# Substitutions in a nanobody against a MazF family protein

A phenylalanine sits on a strand of the target, a protein from a Bacillales MazF family toxin-antitoxin system. Its aromatic ring marks a site that combines nonpolar side chains, acidic groups and accessible backbone.

Target sequence: MNTNDVGFAFVSFKGAKGGKERPIFIVEVTEQDIVFYSITSQYETKSPAIQRQYYQIVQWQEAGLKKPSWIDIGSKRVVEKSMLAFDVVGELSTEDIQGLADFIEHYTRIN

Starting nanobody: QVQLQESGGGLVQAGGSLRLSCAASGNTSEIGLVGWYRQAPGKEREFVAAIGRGGSTAYADSVKGRFTISRDNAKNTVYLQMNSLKPEDTAVYYCASNGGKYWGQGTQVTVSS

All structures and outcomes here were computed, and none was measured in an experiment. Numbering is sequential along each chain and follows no antibody scheme.

In the starting design, the first lead, nanobody residues Phe47 and Ala50 rested against that ring, target Phe10. The nanobody's Leu33 in CDR1 lay among target Phe8, Ala9, Glu21 and Ala85 through Asp87, while its Arg53 in CDR2 formed a salt bridge with target Asp87.

## L33P, T57S and Y59V

Swapped into the current lead, L33P, T57S and Y59V severely impaired predicted binding. No reliable pose emerged. Proline may have disrupted the broad packing of Leu33, but Thr57, which grazed the target, and Tyr59, whose backbone bonded to target Ser12, changed too.

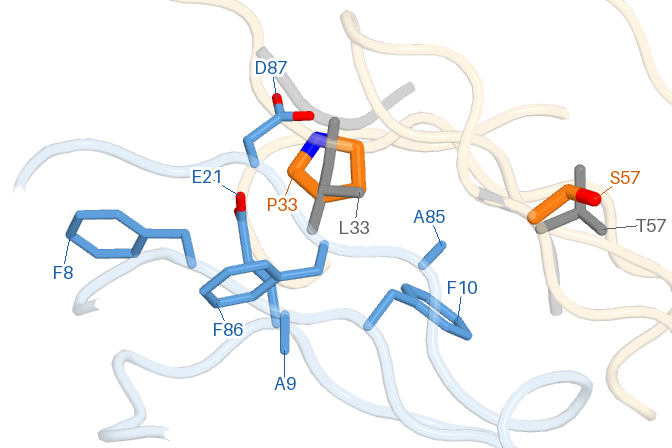
L33P and T57S near target Phe8 and Ala85, with old side chains gray, new ones orange and target residues blue. The close-ups each come from a single predicted structure, whose polar contacts are dashed; some don't hold up in repeat predictions, and the text doesn't count them.

## G54R and G99N

With G54R and G99N, predicted affinity declined steeply from the current lead. Gly54 had made no steady contact, while the backbone of Gly99 in CDR3 had bonded to target Glu21. The mutant could not be placed confidently, leaving the cause open.

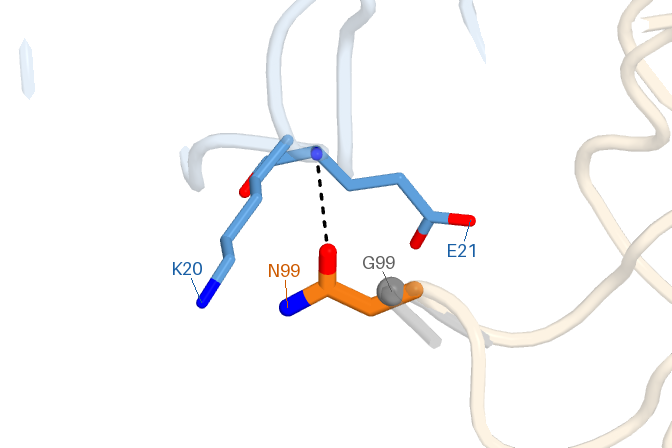
G99N beside target Lys20 and Glu21.

## G32N and A58V

Modelled binding for the G32N and A58V mutant seemed much weaker than for the current lead. Gly32 had brushed target Asp87, and Ala58 had rested on target Ala85. Without a dependable new pose, these modest contacts did not explain the loss.

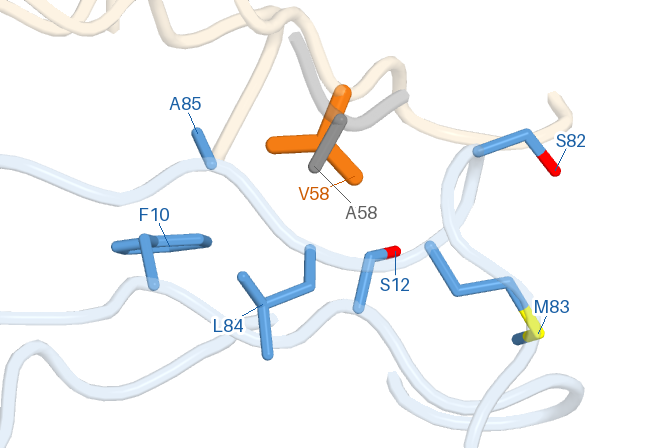
A58V near target Phe10, Met83 and Ala85.

## G52V, R53K and Y59V

Introducing G52V, R53K and Y59V greatly weakened predicted binding and left the pose uncertain. Lysine kept the charge of Arg53 but may not have reproduced its salt bridge to target Asp87. Valine may also have crowded position 52, where glycine had skimmed target Ala85 and Phe86.

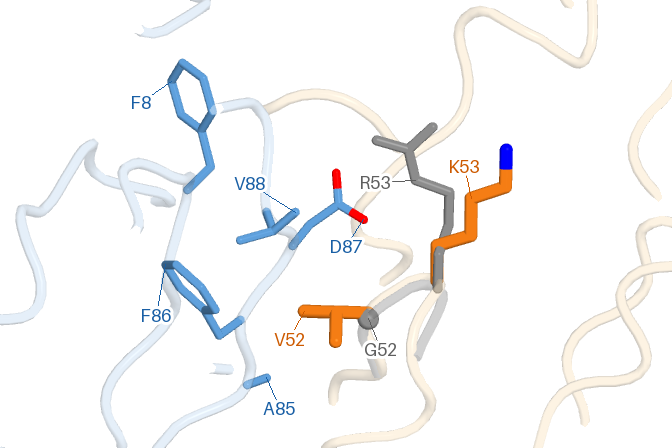
G52V and R53K overlaid on the earlier pose, near target Phe86 and Asp87.

## G32N and L33F

Predicted affinity improved with G32N and L33F, and this mutant became the current lead. In a shifted pose, Phe33 reached target Phe10, kept Phe8, Ala9, Glu21 and Ala85, and left Phe86 and Asp87. A ring plausibly suited this aromatic patch, whereas Asn32 only grazed target Glu21.

Elsewhere, nanobody Phe47 gained contact with target Ser12 and Met83, and the Gly54 backbone bonded to target Asp87. The Arg53 salt bridge and the Tyr59 bond to target Ser12 were lost.

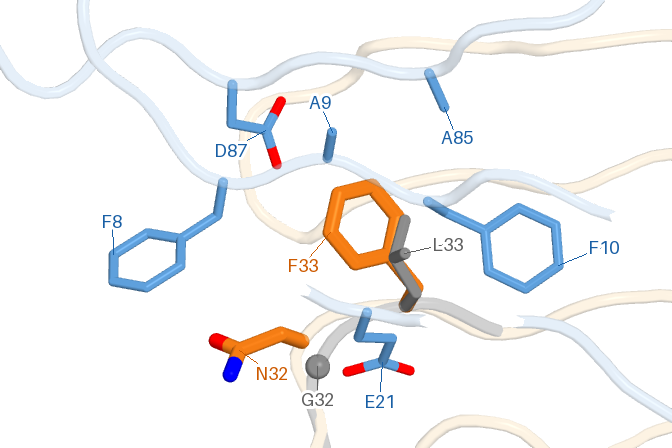
L33F and G32N near target Phe8, Phe10 and Glu21, with the old binder overlaid on the new pose.

## F33L and G54R

Computed binding for the F33L and G54R mutant appeared far weaker than for the current lead. No convincing complex emerged. Leucine removed the ring that had met target Phe8 and Phe10, while arginine replaced a glycine whose backbone had bonded to target Asp87.

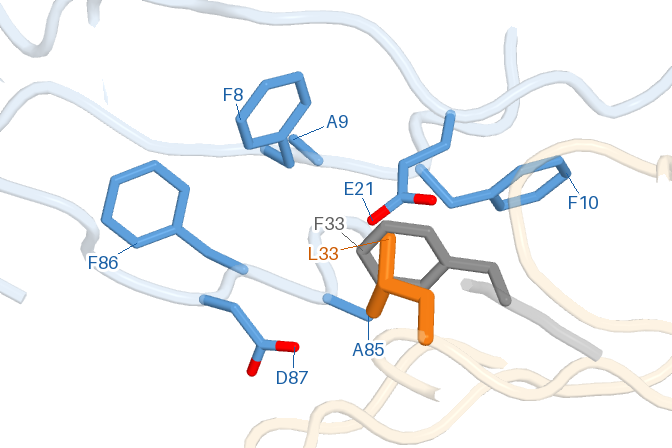
F33L among target Phe8, Phe10 and Ala85.

## G55K and G99K

Placed in the current lead, G55K and G99K impaired predicted binding. Position 55 still scarcely touched target Asp87. Lys99 leaned against target Glu21, but the backbone bonds to that glutamate from nanobody positions 98 and 99 disappeared, as did Phe47 packing with target Met83. Complementary charge apparently did not compensate.

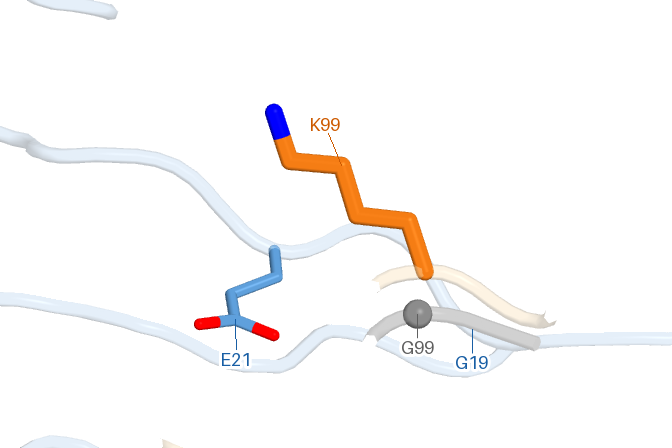
G99K beside target Gly19 and Glu21.

## S56R and T57L

Predicted affinity fell sharply with S56R and T57L, and the pose was unresolved. Thr57 had made only glancing contact, but Ser56 had nestled against target Ala85 and Phe86, hydrogen bonding to the Phe86 backbone and to Asp87. A long arginine probably could not replace that small hydroxyl side chain.

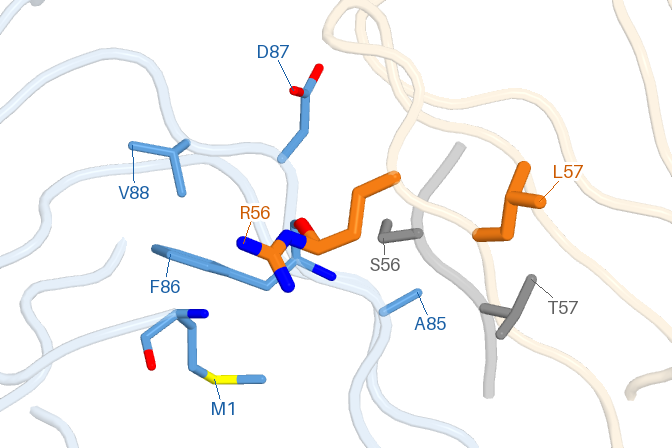
S56R and T57L near target Ala85, Phe86 and Asp87.

## G52N and S56L

Modelled binding strength for the G52N and S56L mutant seemed far below that of the current lead. No trustworthy pose was found. Leucine lacked the hydrogen-bonding hydroxyl of Ser56, and Asn52 added bulk near target Asp87; either could have been responsible.

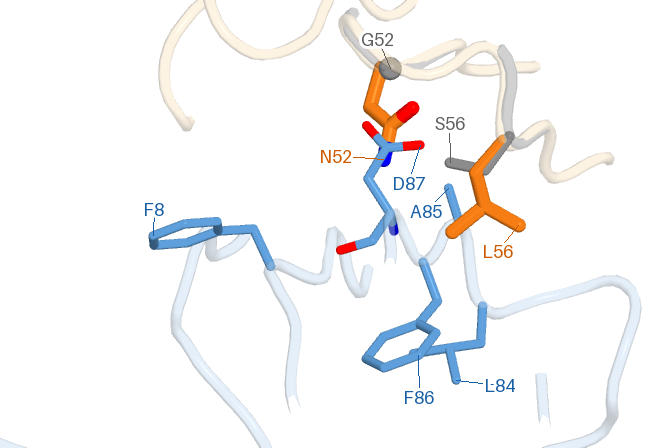
S56L and G52N overlaid on the earlier pose, near target Phe86 and Asp87.

## G54R, G55E and A58V

Together, G54R, G55E and A58V boosted predicted binding, and all were carried into the new lead. Arg54 kept the backbone bond to target Asp87, packed against Asp87 and Val89, and bonded to the Val88 backbone. Val58 retained target Met83, Leu84 and Ala85 and added Phe10, while Glu55 remained peripheral.

Nanobody Phe47 lost contact with target Met83 and Tyr59 lost a bond to target Ser82, but a potentially repulsive approach between nanobody Asp61 and target Glu80 also vanished. G54R and A58V had both appeared in poor mutants, suggesting that their value depended on the accompanying residues.

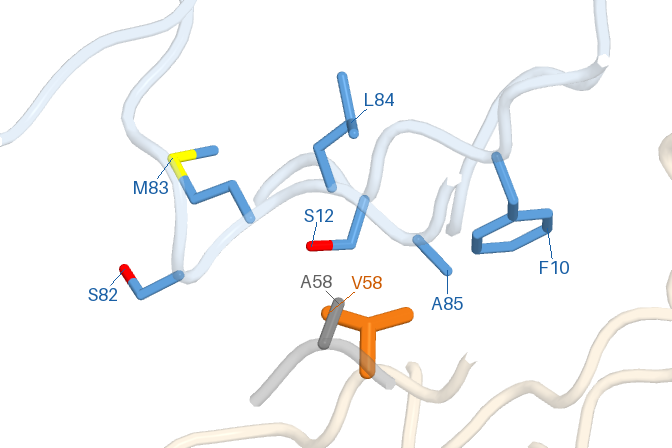
A58V against target Phe10, Met83, Leu84 and Ala85.

## N32G, R54G and V58N

N32G, R54G and V58N brought a large decline in predicted affinity from the current lead. Position 32 lost a hydrogen bond that it had by then formed with target Glu21, and Gly54 retained only its backbone bond. Asn58 bonded to target Ser12 and the Met83 backbone, seemingly a poor exchange for valine's nonpolar packing.

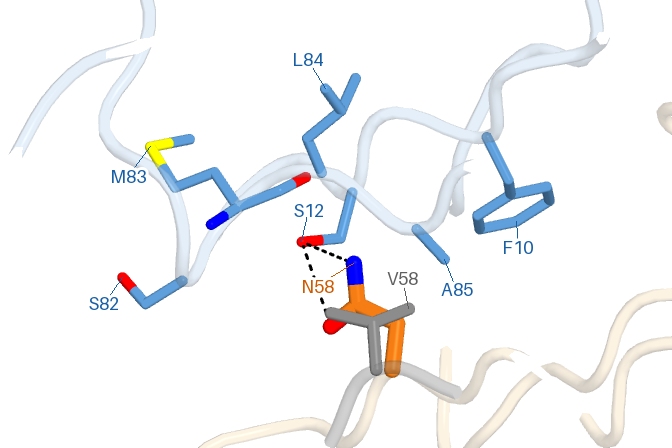
V58N near target Phe10, Ser12 and Met83.

## F33R and N98S

Computed binding for the F33R and N98S mutant looked much weaker than for the current lead, with no credible pose. Asn98 had hardly touched target Glu21, so the likelier cause was a charged arginine replacing Phe33 in a largely nonpolar patch.

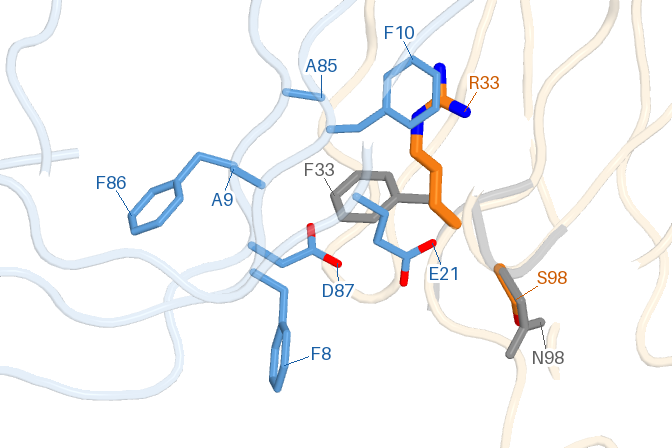
F33R and N98S overlaid on the earlier pose, near target Phe10 and Glu21.

## F33L and R54L

Swapped into the current lead, F33L and R54L badly impaired predicted binding. The mutant could not be positioned reliably. Leucine offered neither the ring of Phe33 nor a side chain able to bond to the backbone of target Val88, as Arg54 had.

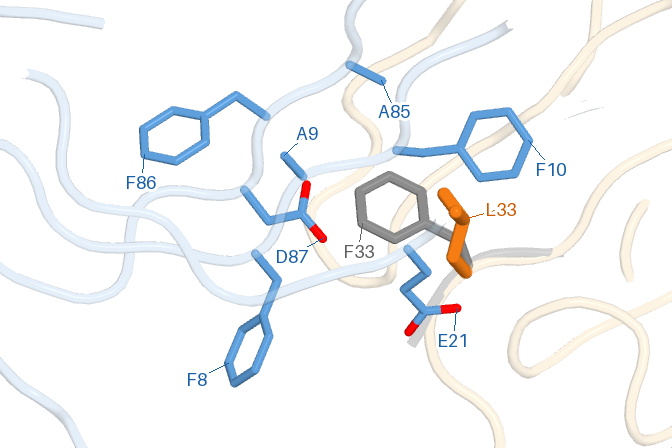
F33L overlaid on the earlier pose, near target Phe8 and Phe10.

## N32G, F33L and R54L

Predicted affinity with N32G, F33L and R54L dropped far below the current lead. The pose was again uncertain. Removing the Asn32 amide, which had bonded to target Glu21, did not rescue the pair of leucines.

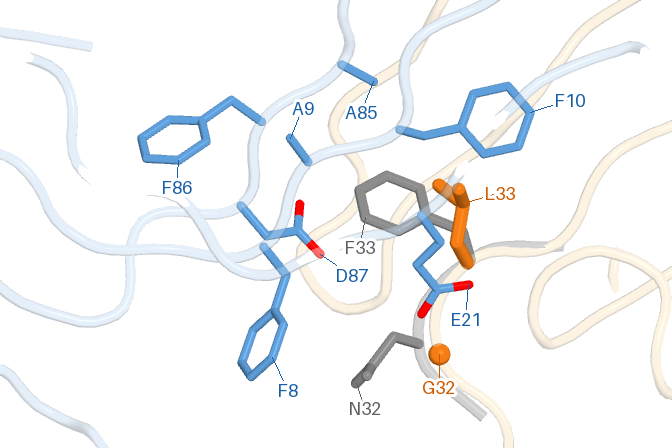
F33L and N32G overlaid on the earlier pose, near target Phe8 and Glu21.

## G52N and G99H

The G52N and G99H mutant was expected to bind much more weakly than the current lead. Gly52 had skimmed target Asp87, and the Gly99 backbone had bonded to target Glu21. Crowding was possible, but no dependable pose was available to show it.

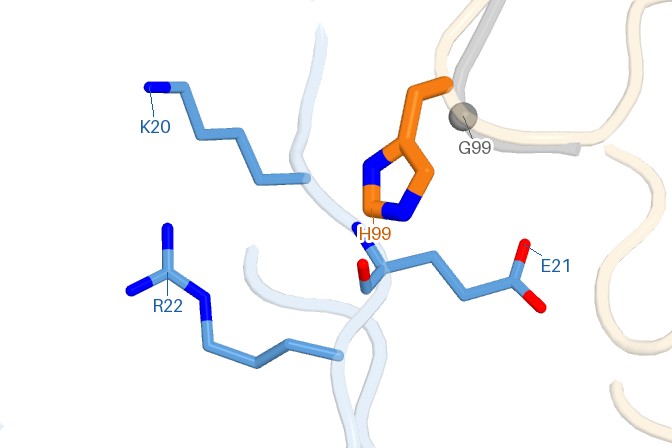
G99H overlaid on the earlier pose, beside target Lys20, Glu21 and Arg22.

## R53N and G99N

Introducing R53N and G99N strengthened predicted binding, making this mutant the current lead. Asn53 preserved the backbone bond to target Asp87, the only contact Arg53 still made. Asn99 packed against target Lys20 and Glu21 and bonded to the Glu21 backbone. These contacts plausibly supplied the gain, although G99N had fared poorly alongside G54R in the starting design.

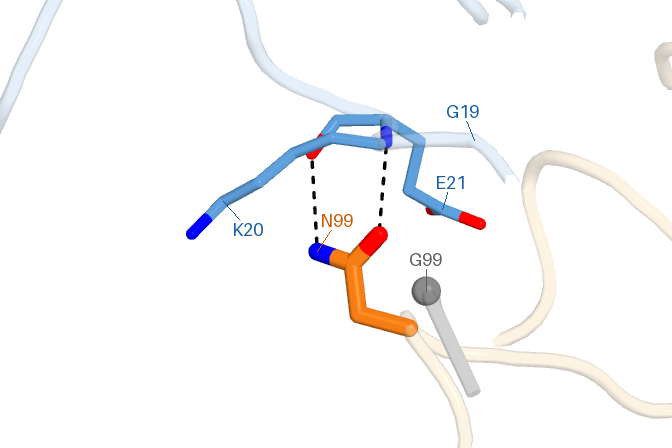
G99N beside target Gly19, Lys20 and Glu21.

## N32A, F33Y and R54K

With N32A, F33Y and R54K, predicted affinity declined greatly from the current lead. The pose shifted, and Ala32 lost the contact with target Phe8 that Asn32 made in the lead. Tyr33 gave up target Phe8 and Ala9, perhaps to accommodate its hydroxyl. Lys54 preserved arginine's charge but lost its hydrogen bonds to target Asp87 and Val88.

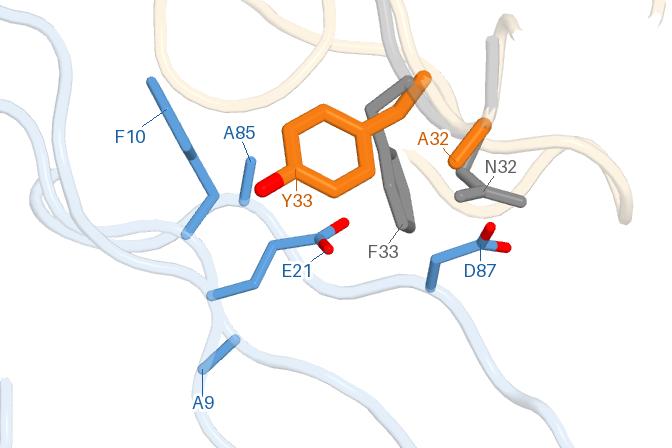
F33Y and N32A near target Phe10 and Glu21, with the old binder overlaid on the new pose.

## The final design

The best design carried G32N, L33F, R53N, G54R, G55E, A58V and G99N. It had a confidently modelled interface and was predicted to bind far better than the start.

Final sequence: QVQLQESGGGLVQAGGSLRLSCAASGNTSEINFVGWYRQAPGKEREFVAAIGNRESTVYADSVKGRFTISRDNAKNTVYLQMNSLKPEDTAVYYCASNNGKYWGQGTQVTVSS

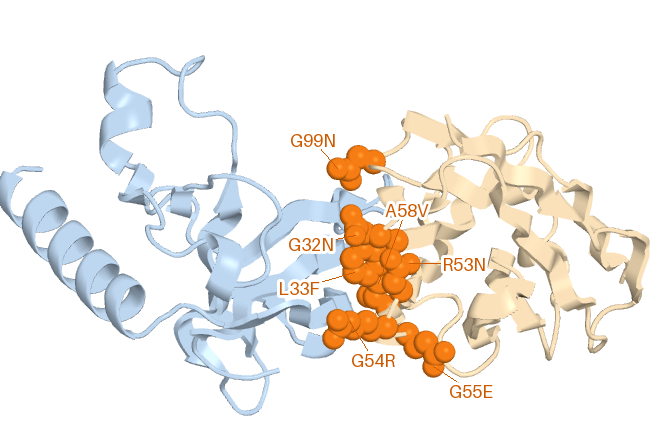
The final complex, with the target pale blue, the binder pale orange and side chains that differ from the start as orange spheres.

## What this target wants from a binder

The predictions favored nonpolar cover for target Phe10, supplied by nanobody Phe33, Phe47, Ala50 and Val58, with Asn32 and Phe33 against target Phe8. Along target Phe86 to Val88, they favored hydrogen bonds from a small Ser56, a long Arg54 and the backbone at position 53, where the original salt bridge appeared dispensable. At target Glu21, they favored the neutral amide of nanobody Asn99.

The predictions argued against replacing nanobody Phe33, even with leucine or tyrosine, and against enlarging Gly52 or Ser56, exchanging Arg54, or placing asparagine at 58 or lysine or histidine at 99. Because every mutant combined substitutions, these preferences remain inferences tied to their sequence context.